The starting design was a 74-residue helical minibinder that laid its first and third helices across the strands and loops of a peptidase domain protein from Methanomicrobiaceae.

Target sequence: MITCTASAQIIEEKNGYIVRSGYDVEEETGVLSMNSLASSLYSIRQGDINYHSNYVSSGKTLITYDVDWGDSDNDLGLQVVTPDGTYLGYYHDSIDGSTDGRIYLEISNPGDLSSGSWKGRVRGYSVSGTEYYDWEVIAA

Starting binder: SEKEKRLREARLRLRRALHEGTASKAEVRRMVREVREAFEEALEENRHVARYVQSARRYVGNVLKEAEAYLAAN

Predicted complex (target, then binder):
Amino acid sequence: MITCTASAQIIEEKNGYIVRSGYDVEEETGVLSMNSLASSLYSIRQGDINYHSNYVSSGKTLITYDVDWGDSDNDLGLQVVTPDGTYLGYYHDSIDGSTDGRIYLEISNPGDLSSGSWKGRVRGYSVSGTEYYDWEVIAA
Amino acid sequence: SEKEKRLREARLRLRRALHEGTASKAEVRRMVREVREAFEEALEENRHVARYVQSARRYVGNVLKEAEAYLAAN
């Protein structure tokens, strides 16, 4: 079945973390409590790195990042650093099979996610003028 | 899909206008309507994908709350 969202593809496995681009349709039960950790707009220019940090409490099994600037002419990258020091990324909008100015990640671990500060670094790899991106982070 | 893309564009357009702080109440209300309409279409297309529905409701809800605060403050 084809939806408006691509099927989840594993794009990196590192130190027990599984990074997927897209929604995992086989985990459709709505029993997870979804906490919004961040929801805001930020600006970025060529070569800048914006640093974000969001606390994840114990017992979470999934963290999602949605970085959306909507402009295929600019290239932004996202790096995620876990509380235990695992570096994931940098990822670009090409990871979901479409260079449409959006990075959407679902990150899980076979056990619970590490609790603590999850860092997100957004870098302007190729930006003309000032670009704006949504920064949406959810833990569940 | 084109419906998800329309929702993303409408959401981002609204959020940029709220951030800039120069949009009139009428302009913000129009953009809110565009987001709601795009959301309904994207949701109808993806109703069976539970994680999408949960995430999209959160993301849209967040920007709509920001718009409500903007309208109340101006």

On helix 1, the binder's Arg8, Arg11 and Arg15 faced an acidic patch formed by target Asp68, Asp100, Asp134 and Glu136. Helix 3 ran past the more hydrophobic target residues Tyr23, Met34 and Ile138. All structures here were computed, and every verdict on binding is a prediction from a modelled interface, not a measurement. Each step mutated the parent sequence, meaning the best binder up to that point.

The first step combined Leu12Gln, in helix 1, with Val49Tyr, in the loop before helix 3. The leucine had rested on target Trp69 and the valine on target Val25. When these mutations were introduced, the predicted complex was far weaker. The variant could not be placed reliably on the target, so no contacts showed which change was responsible.

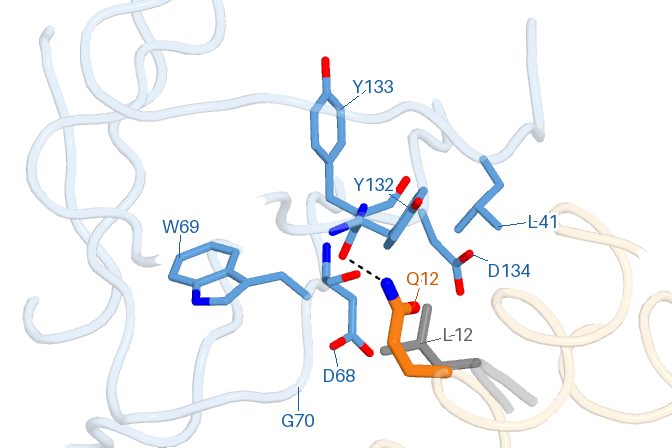
Leu12Gln near target Asp68, Trp69 and Asp134, with the old side chain in gray, the new one in orange and target residues in blue. In every panel, a dashed line is a polar contact in that particular model; only those that persist from model to model count as bonds in the text.

The second step paired Arg15Trp with Glu66His. Binder Arg15 had formed salt bridges to target Asp134 and Glu136 and a hydrogen bond to target Ser39, which binder Glu66 only grazed. The pair probably left the binder holding far less tightly, according to the prediction. No dependable pose emerged, although a bulky, neutral indole would plausibly be a poor partner for those carboxylates.

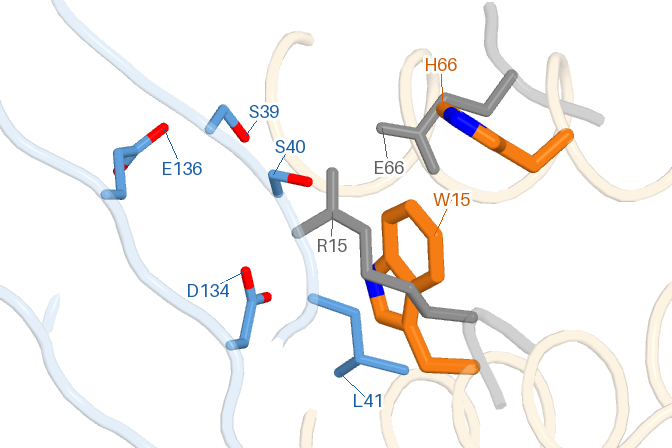
Arg15Trp and Glu66His with target Ser39, Leu41, Asp134 and Glu136.

The third step, Arg58Ile, replaced a helix 3 arginine that lay against target Met34 and Ile138 and hydrogen-bonded to the methionine's backbone. With isoleucine in place, predicted binding was far stronger than for the parent sequence. The new residue kept the packing without the hydrogen bond, while binder Asn46 left target Cys4. A compact hydrocarbon probably suited this nonpolar patch better than a flexible, charged chain. The mutation was carried forward.

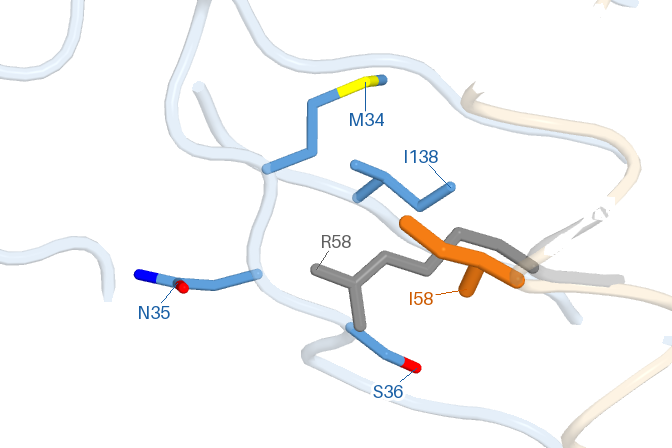
Arg58Ile beside target Met34 and Ile138.

The fourth step made Val49Asn and Asn62Glu. The valine had touched target Val25, and the helix 3 asparagine had hydrogen-bonded to target Ser36, Ser39 and Glu136. Against the parent sequence, the variant was predicted to be far weaker. Its position on the target was uncertain. Lost hydrophobic contact in the loop, or a long acidic side chain approaching target Glu136, could have contributed.

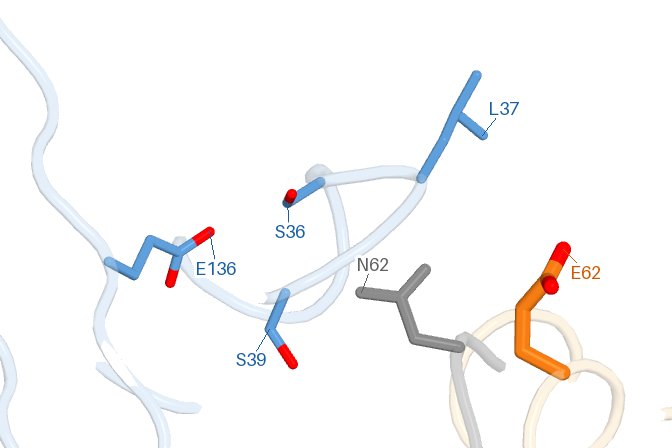
Asn62Glu near target Ser36, Ser39 and Glu136.

The fifth step introduced Ser55Ile and Tyr59Arg on helix 3. The serine had scarcely reached target Tyr23, Met34, Tyr104 and Ile138, while the tyrosine lay on target Asp66, Glu136 and Ile138. This variant gained predicted affinity. Binder Ile55 now packed against target Tyr23, Met34 and Ile138, and binder Arg59 formed a salt bridge with target Asp66, albeit near the positive target Arg102. Filling the hydrophobic gap was a plausible benefit, though the two effects were not separated. Both mutations joined the parent sequence.

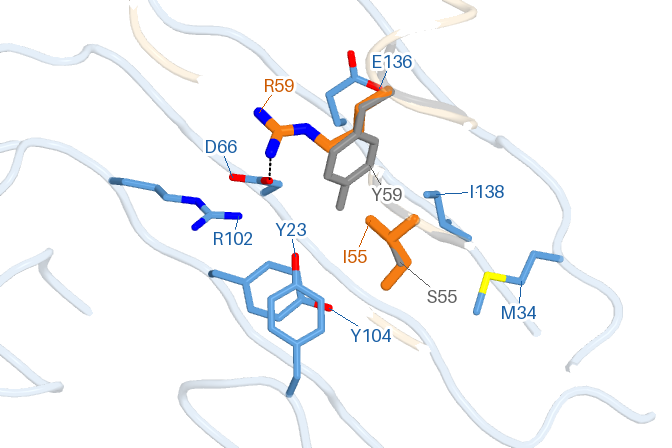
Ser55Ile and Tyr59Arg among target Tyr23, Met34, Asp66, Arg102 and Ile138.

In the sixth step, Arg59Asn replaced the partner of target Asp66, and Asn62Asp altered the amide bonded to target Ser36, Ser39 and Glu136. With both, the modelled complex seemed about as tightly bound. Binder Asn59 touched target Glu136, while binder Asp62 sat near that same acid and hydrogen-bonded only to target Ser36. The salt bridge at position 59 thus appeared dispensable. The parent sequence was retained.

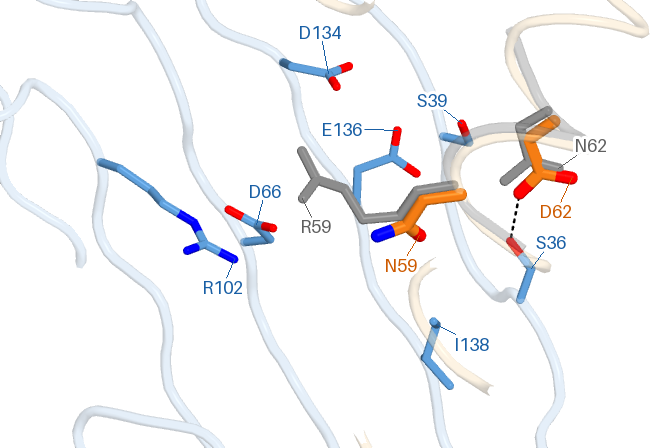
Arg59Asn and Asn62Asp with target Ser36, Ser39, Asp66 and Glu136.

The seventh step brought Arg51Glu and Tyr52Phe to the start of helix 3. Both old residues had leaned on target Tyr23, and the arginine also touched target Leu62 and paired with target Glu106. When the mutations were introduced, the computed complex was much weaker. The phenylalanine preserved its packing, but the glutamate, despite a hydrogen bond to the backbone of target Asp24, lay near target Glu27 and Glu106. Charge repulsion was the likelier explanation, although it was not tested alone.

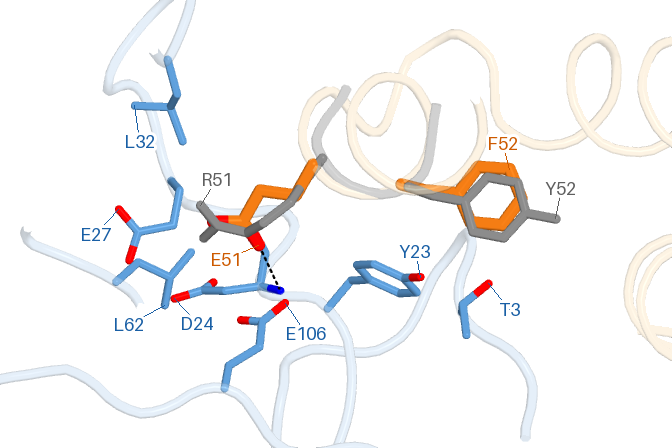
Arg51Glu and Tyr52Phe near target Tyr23, Asp24, Glu27 and Glu106.

The eighth step combined Arg15Ser with Gln54Phe. The arginine had bridged target Asp134 and Glu136; the glutamine had touched target Val31 and Met34 and bonded to the backbone of target Leu32. By prediction, the binder probably held far less tightly. No trustworthy pose was found. Serine is too short and uncharged to reproduce the arginine's contacts, but the phenylalanine may also have mattered.

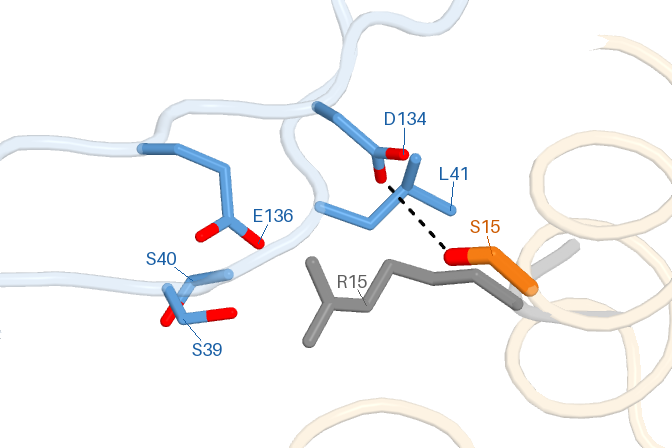
Arg15Ser opposite target Ser39, Asp134 and Glu136.

The ninth step made Glu4Lys and Asn62Arg. The glutamate, early in helix 1, had paired with target Arg102, and the asparagine had bonded to target Ser36, Ser39 and Glu136. With these in place, predicted binding was far weaker than for the parent sequence. The lysine paired with target Asp24 instead, and the new arginine hydrogen-bonded only to target Ser36. Packing on target Trp69 and Tyr23 was also lost at binder positions 12, 52 and 55, suggesting that the whole binder had shifted.

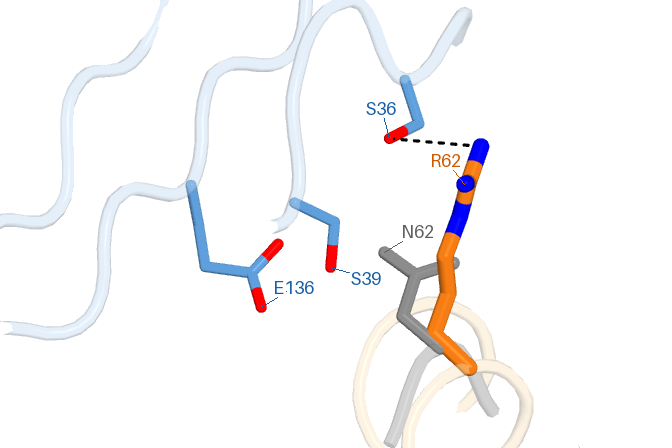
Asn62Arg beside target Ser36, Ser39 and Glu136.

The tenth step changed only the glutamate paired with target Arg102, through Glu4Tyr. Compared with the parent sequence, computed binding was far weaker. The variant had no well-defined placement, but the result suggested that an acid here helped to seat helix 1, perhaps by offsetting the charge of target Arg102 next to binder Arg8.

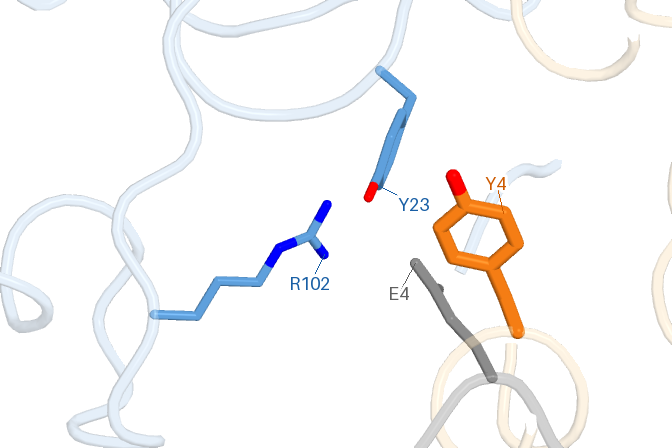
Glu4Tyr with target Tyr23 and Arg102.

The eleventh step introduced Arg59Leu and Asn62Leu, where the old residues had paired with target Asp66 and bonded to target Ser36, Ser39 and Glu136, respectively. The variant lost much of its predicted affinity. Binder Leu59 rested on target Glu136, while binder Leu62 merely brushed target Leu37 and Ser39. Since the salt bridge had been spared without cost in the sixth step, the loss of all hydrogen bonding at position 62 was the more plausible cause.

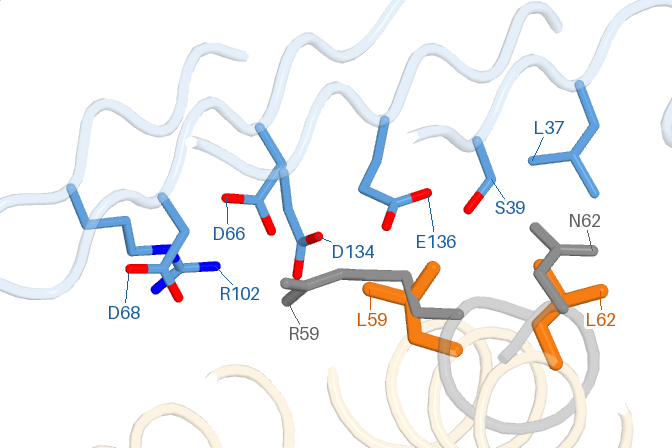
Arg59Leu and Asn62Leu near target Leu37, Ser39, Asp66 and Glu136.

The twelfth step paired Ile55Trp with Glu66His. The isoleucine had nestled among target Tyr23, Met34 and Ile138, whereas the glutamate had no lasting contact. With this pair, the modelled complex seemed far more loosely bound. No reliable arrangement was obtained, though tryptophan may simply have been too large for the space.

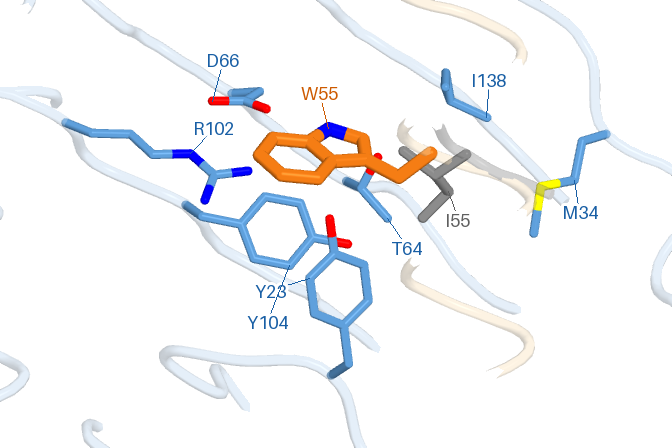
Ile55Trp laid onto the parent's pose, among target Tyr23, Met34, Tyr104 and Ile138.

The thirteenth step, Arg11Asn, replaced a helix 1 arginine that by then formed salt bridges with target Asp134 and Glu136. When it was introduced, the predicted complex was essentially no different in strength. The asparagine made no consistent contact. Binder Arg15 engaged the same acids, which may have made Arg11 redundant. The mutation was not kept.

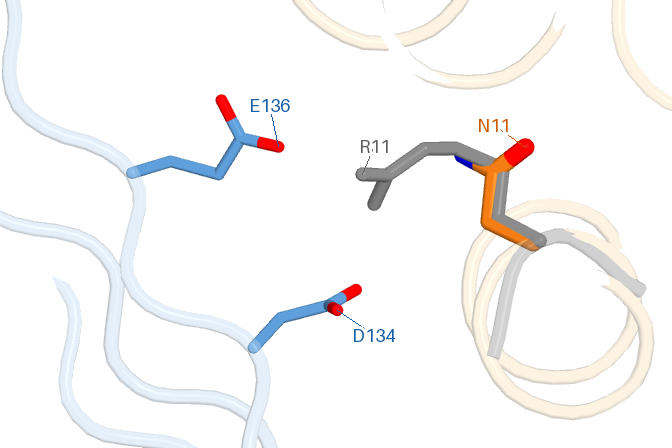
Arg11Asn opposite target Asp134 and Glu136.

The fourteenth step combined Arg8Lys with Leu12His. The arginine had paired with target Asp68 and Asp100, and the leucine had lain on target Trp69 and Asp134. These mutations probably left the binder less tightly attached, as modelled. The lysine kept a salt bridge only to target Asp68. The histidine hydrogen-bonded to target Asp134, and binder Arg11 lost its salt bridges. A thinner charge network might explain the decline, but neither mutation was isolated.

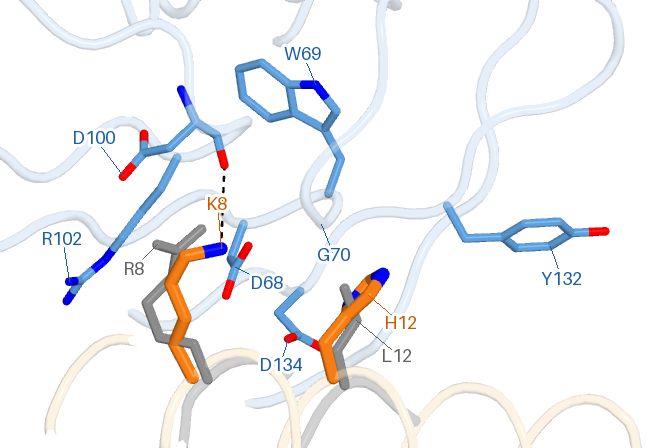
Arg8Lys and Leu12His with target Asp68, Trp69, Asp100 and Asp134.

The fifteenth step made Arg15Phe alone, at the residue linking target Ser39, Asp134 and Glu136. With phenylalanine in place, predicted binding was weaker than for the parent sequence. The ring lay against target Asp134, and binder Arg59 picked up a salt bridge to that acid. Apparently neither made up for the original polar contacts.

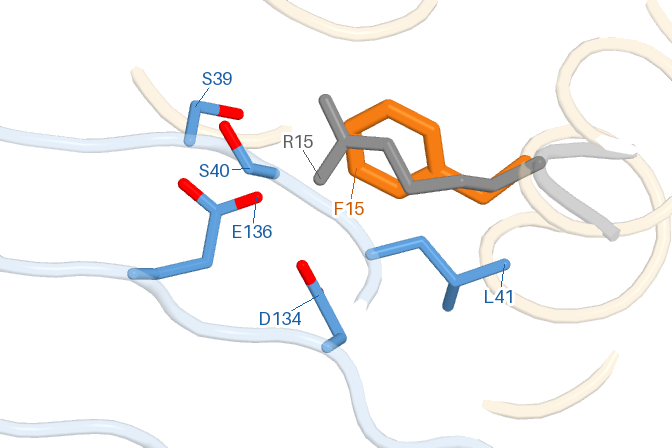
Arg15Phe near target Ser39, Leu41, Asp134 and Glu136.

The sixteenth step, Leu12Arg, changed the leucine resting on target Trp69 and Asp134. Set against the parent sequence, predicted binding was roughly equivalent. The arginine still touched the tryptophan and hydrogen-bonded to the backbone of target Asp68, Trp69 and Tyr132. However, binder Arg16 lost its own backbone bonds there and its salt bridge to target Glu131, so gains and losses may have cancelled. The leucine stayed.

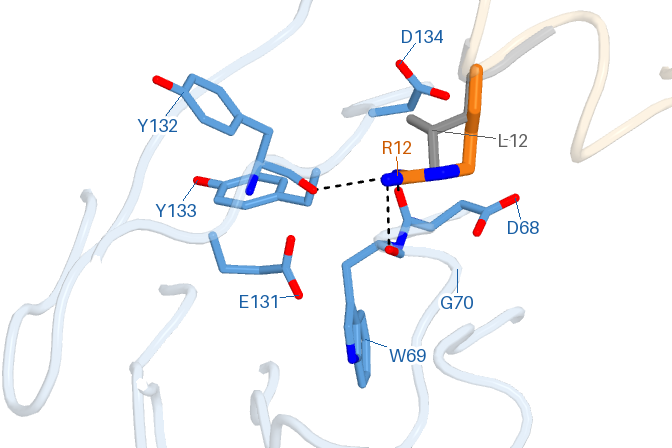
Leu12Arg beside target Asp68, Trp69, Glu131 and Tyr132.

The seventeenth step, Arg15Pro, returned to the arginine between target Asp134 and Glu136. This variant lost a great deal of predicted affinity. The proline only skimmed target Leu41, and binder Glu4, Leu12 and Arg16 lost contacts with target Arg102, Trp69 and Glu131, respectively. Besides removing the charge, proline, which lacks a backbone amide hydrogen, probably disturbed helix 1.

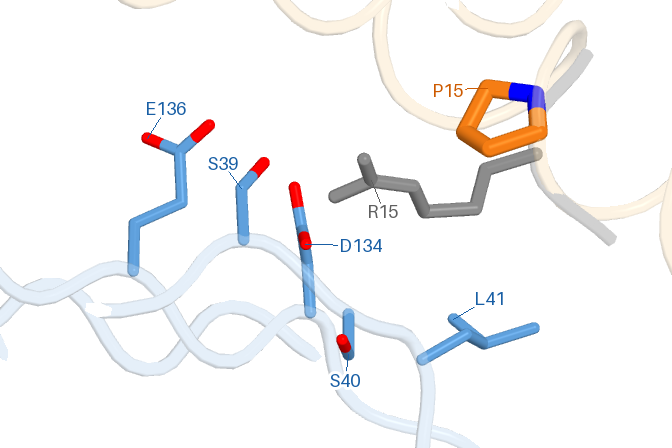
Arg15Pro with target Leu41, Asp134 and Glu136.

The eighteenth step combined Arg11Lys and Arg59Pro. The first arginine had paired with target Asp134 and Glu136, and the second with target Asp66, close to target Arg102. With both mutations, the modelled complex seemed more tightly bound. The lysine had no stable partner and the proline rested on target Glu136. Binder Leu12 and Arg51 gained packing on target Asp68 and Asp24, respectively, and binder Gln54 moved its backbone partner from target Leu32 to Gly30. Reduced repulsion or slight reseating may have helped, but the contacts did not clearly explain the gain. Both mutations were kept.

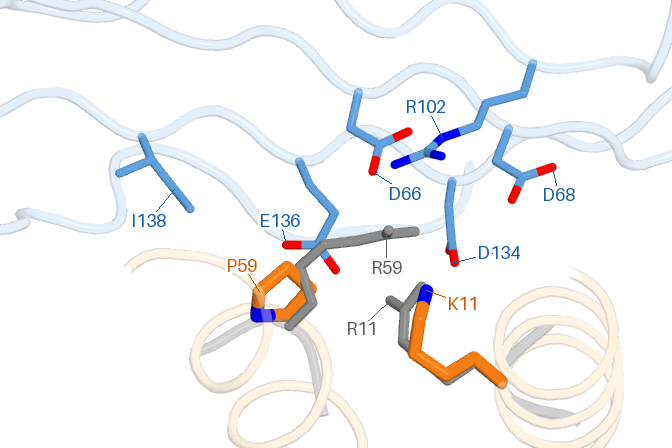
Arg59Pro and Arg11Lys among target Asp66, Arg102, Asp134 and Glu136.

The best design overall differed from the start by Arg11Lys, Ser55Ile, Arg58Ile and Tyr59Pro. Its interface was modelled with confidence, and it was predicted to bind far more strongly than the starting design.

Final binder: SEKEKRLREAKLRLRRALHEGTASKAEVRRMVREVREAFEEALEENRHVARYVQIARIPVGNVLKEAEAYLAAN

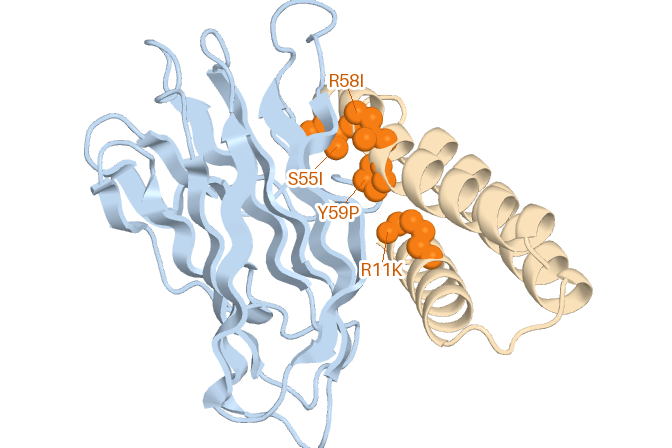
The whole final complex, with the target in pale blue, the binder in pale orange and side chains that differ from the start as orange spheres.

For this target, the predictions favored matched charges on binder helix 1: glutamate at position 4 facing target Arg102, and arginine at 15 facing target Asp134 and Glu136. Paired mutations gave less direct support for arginine at 8, by target Asp68 and Asp100, and at 51, by target Glu106. On helix 3, they favored medium-sized hydrophobic residues over target Tyr23, Met34 and Ile138, with isoleucine at 58 and probably at 55, together with a small hydrogen-bonding residue at 62 near target Ser36. Binder positions 11 and 59 did not need salt bridges, and position 12 accepted leucine or arginine. The predictions argued against replacing binder Glu4 or Arg15 and, on the evidence of pairs only, against an acid at 51, a bulky ring at 55, a long or nonpolar side chain at 62, and giving up the valine at 49.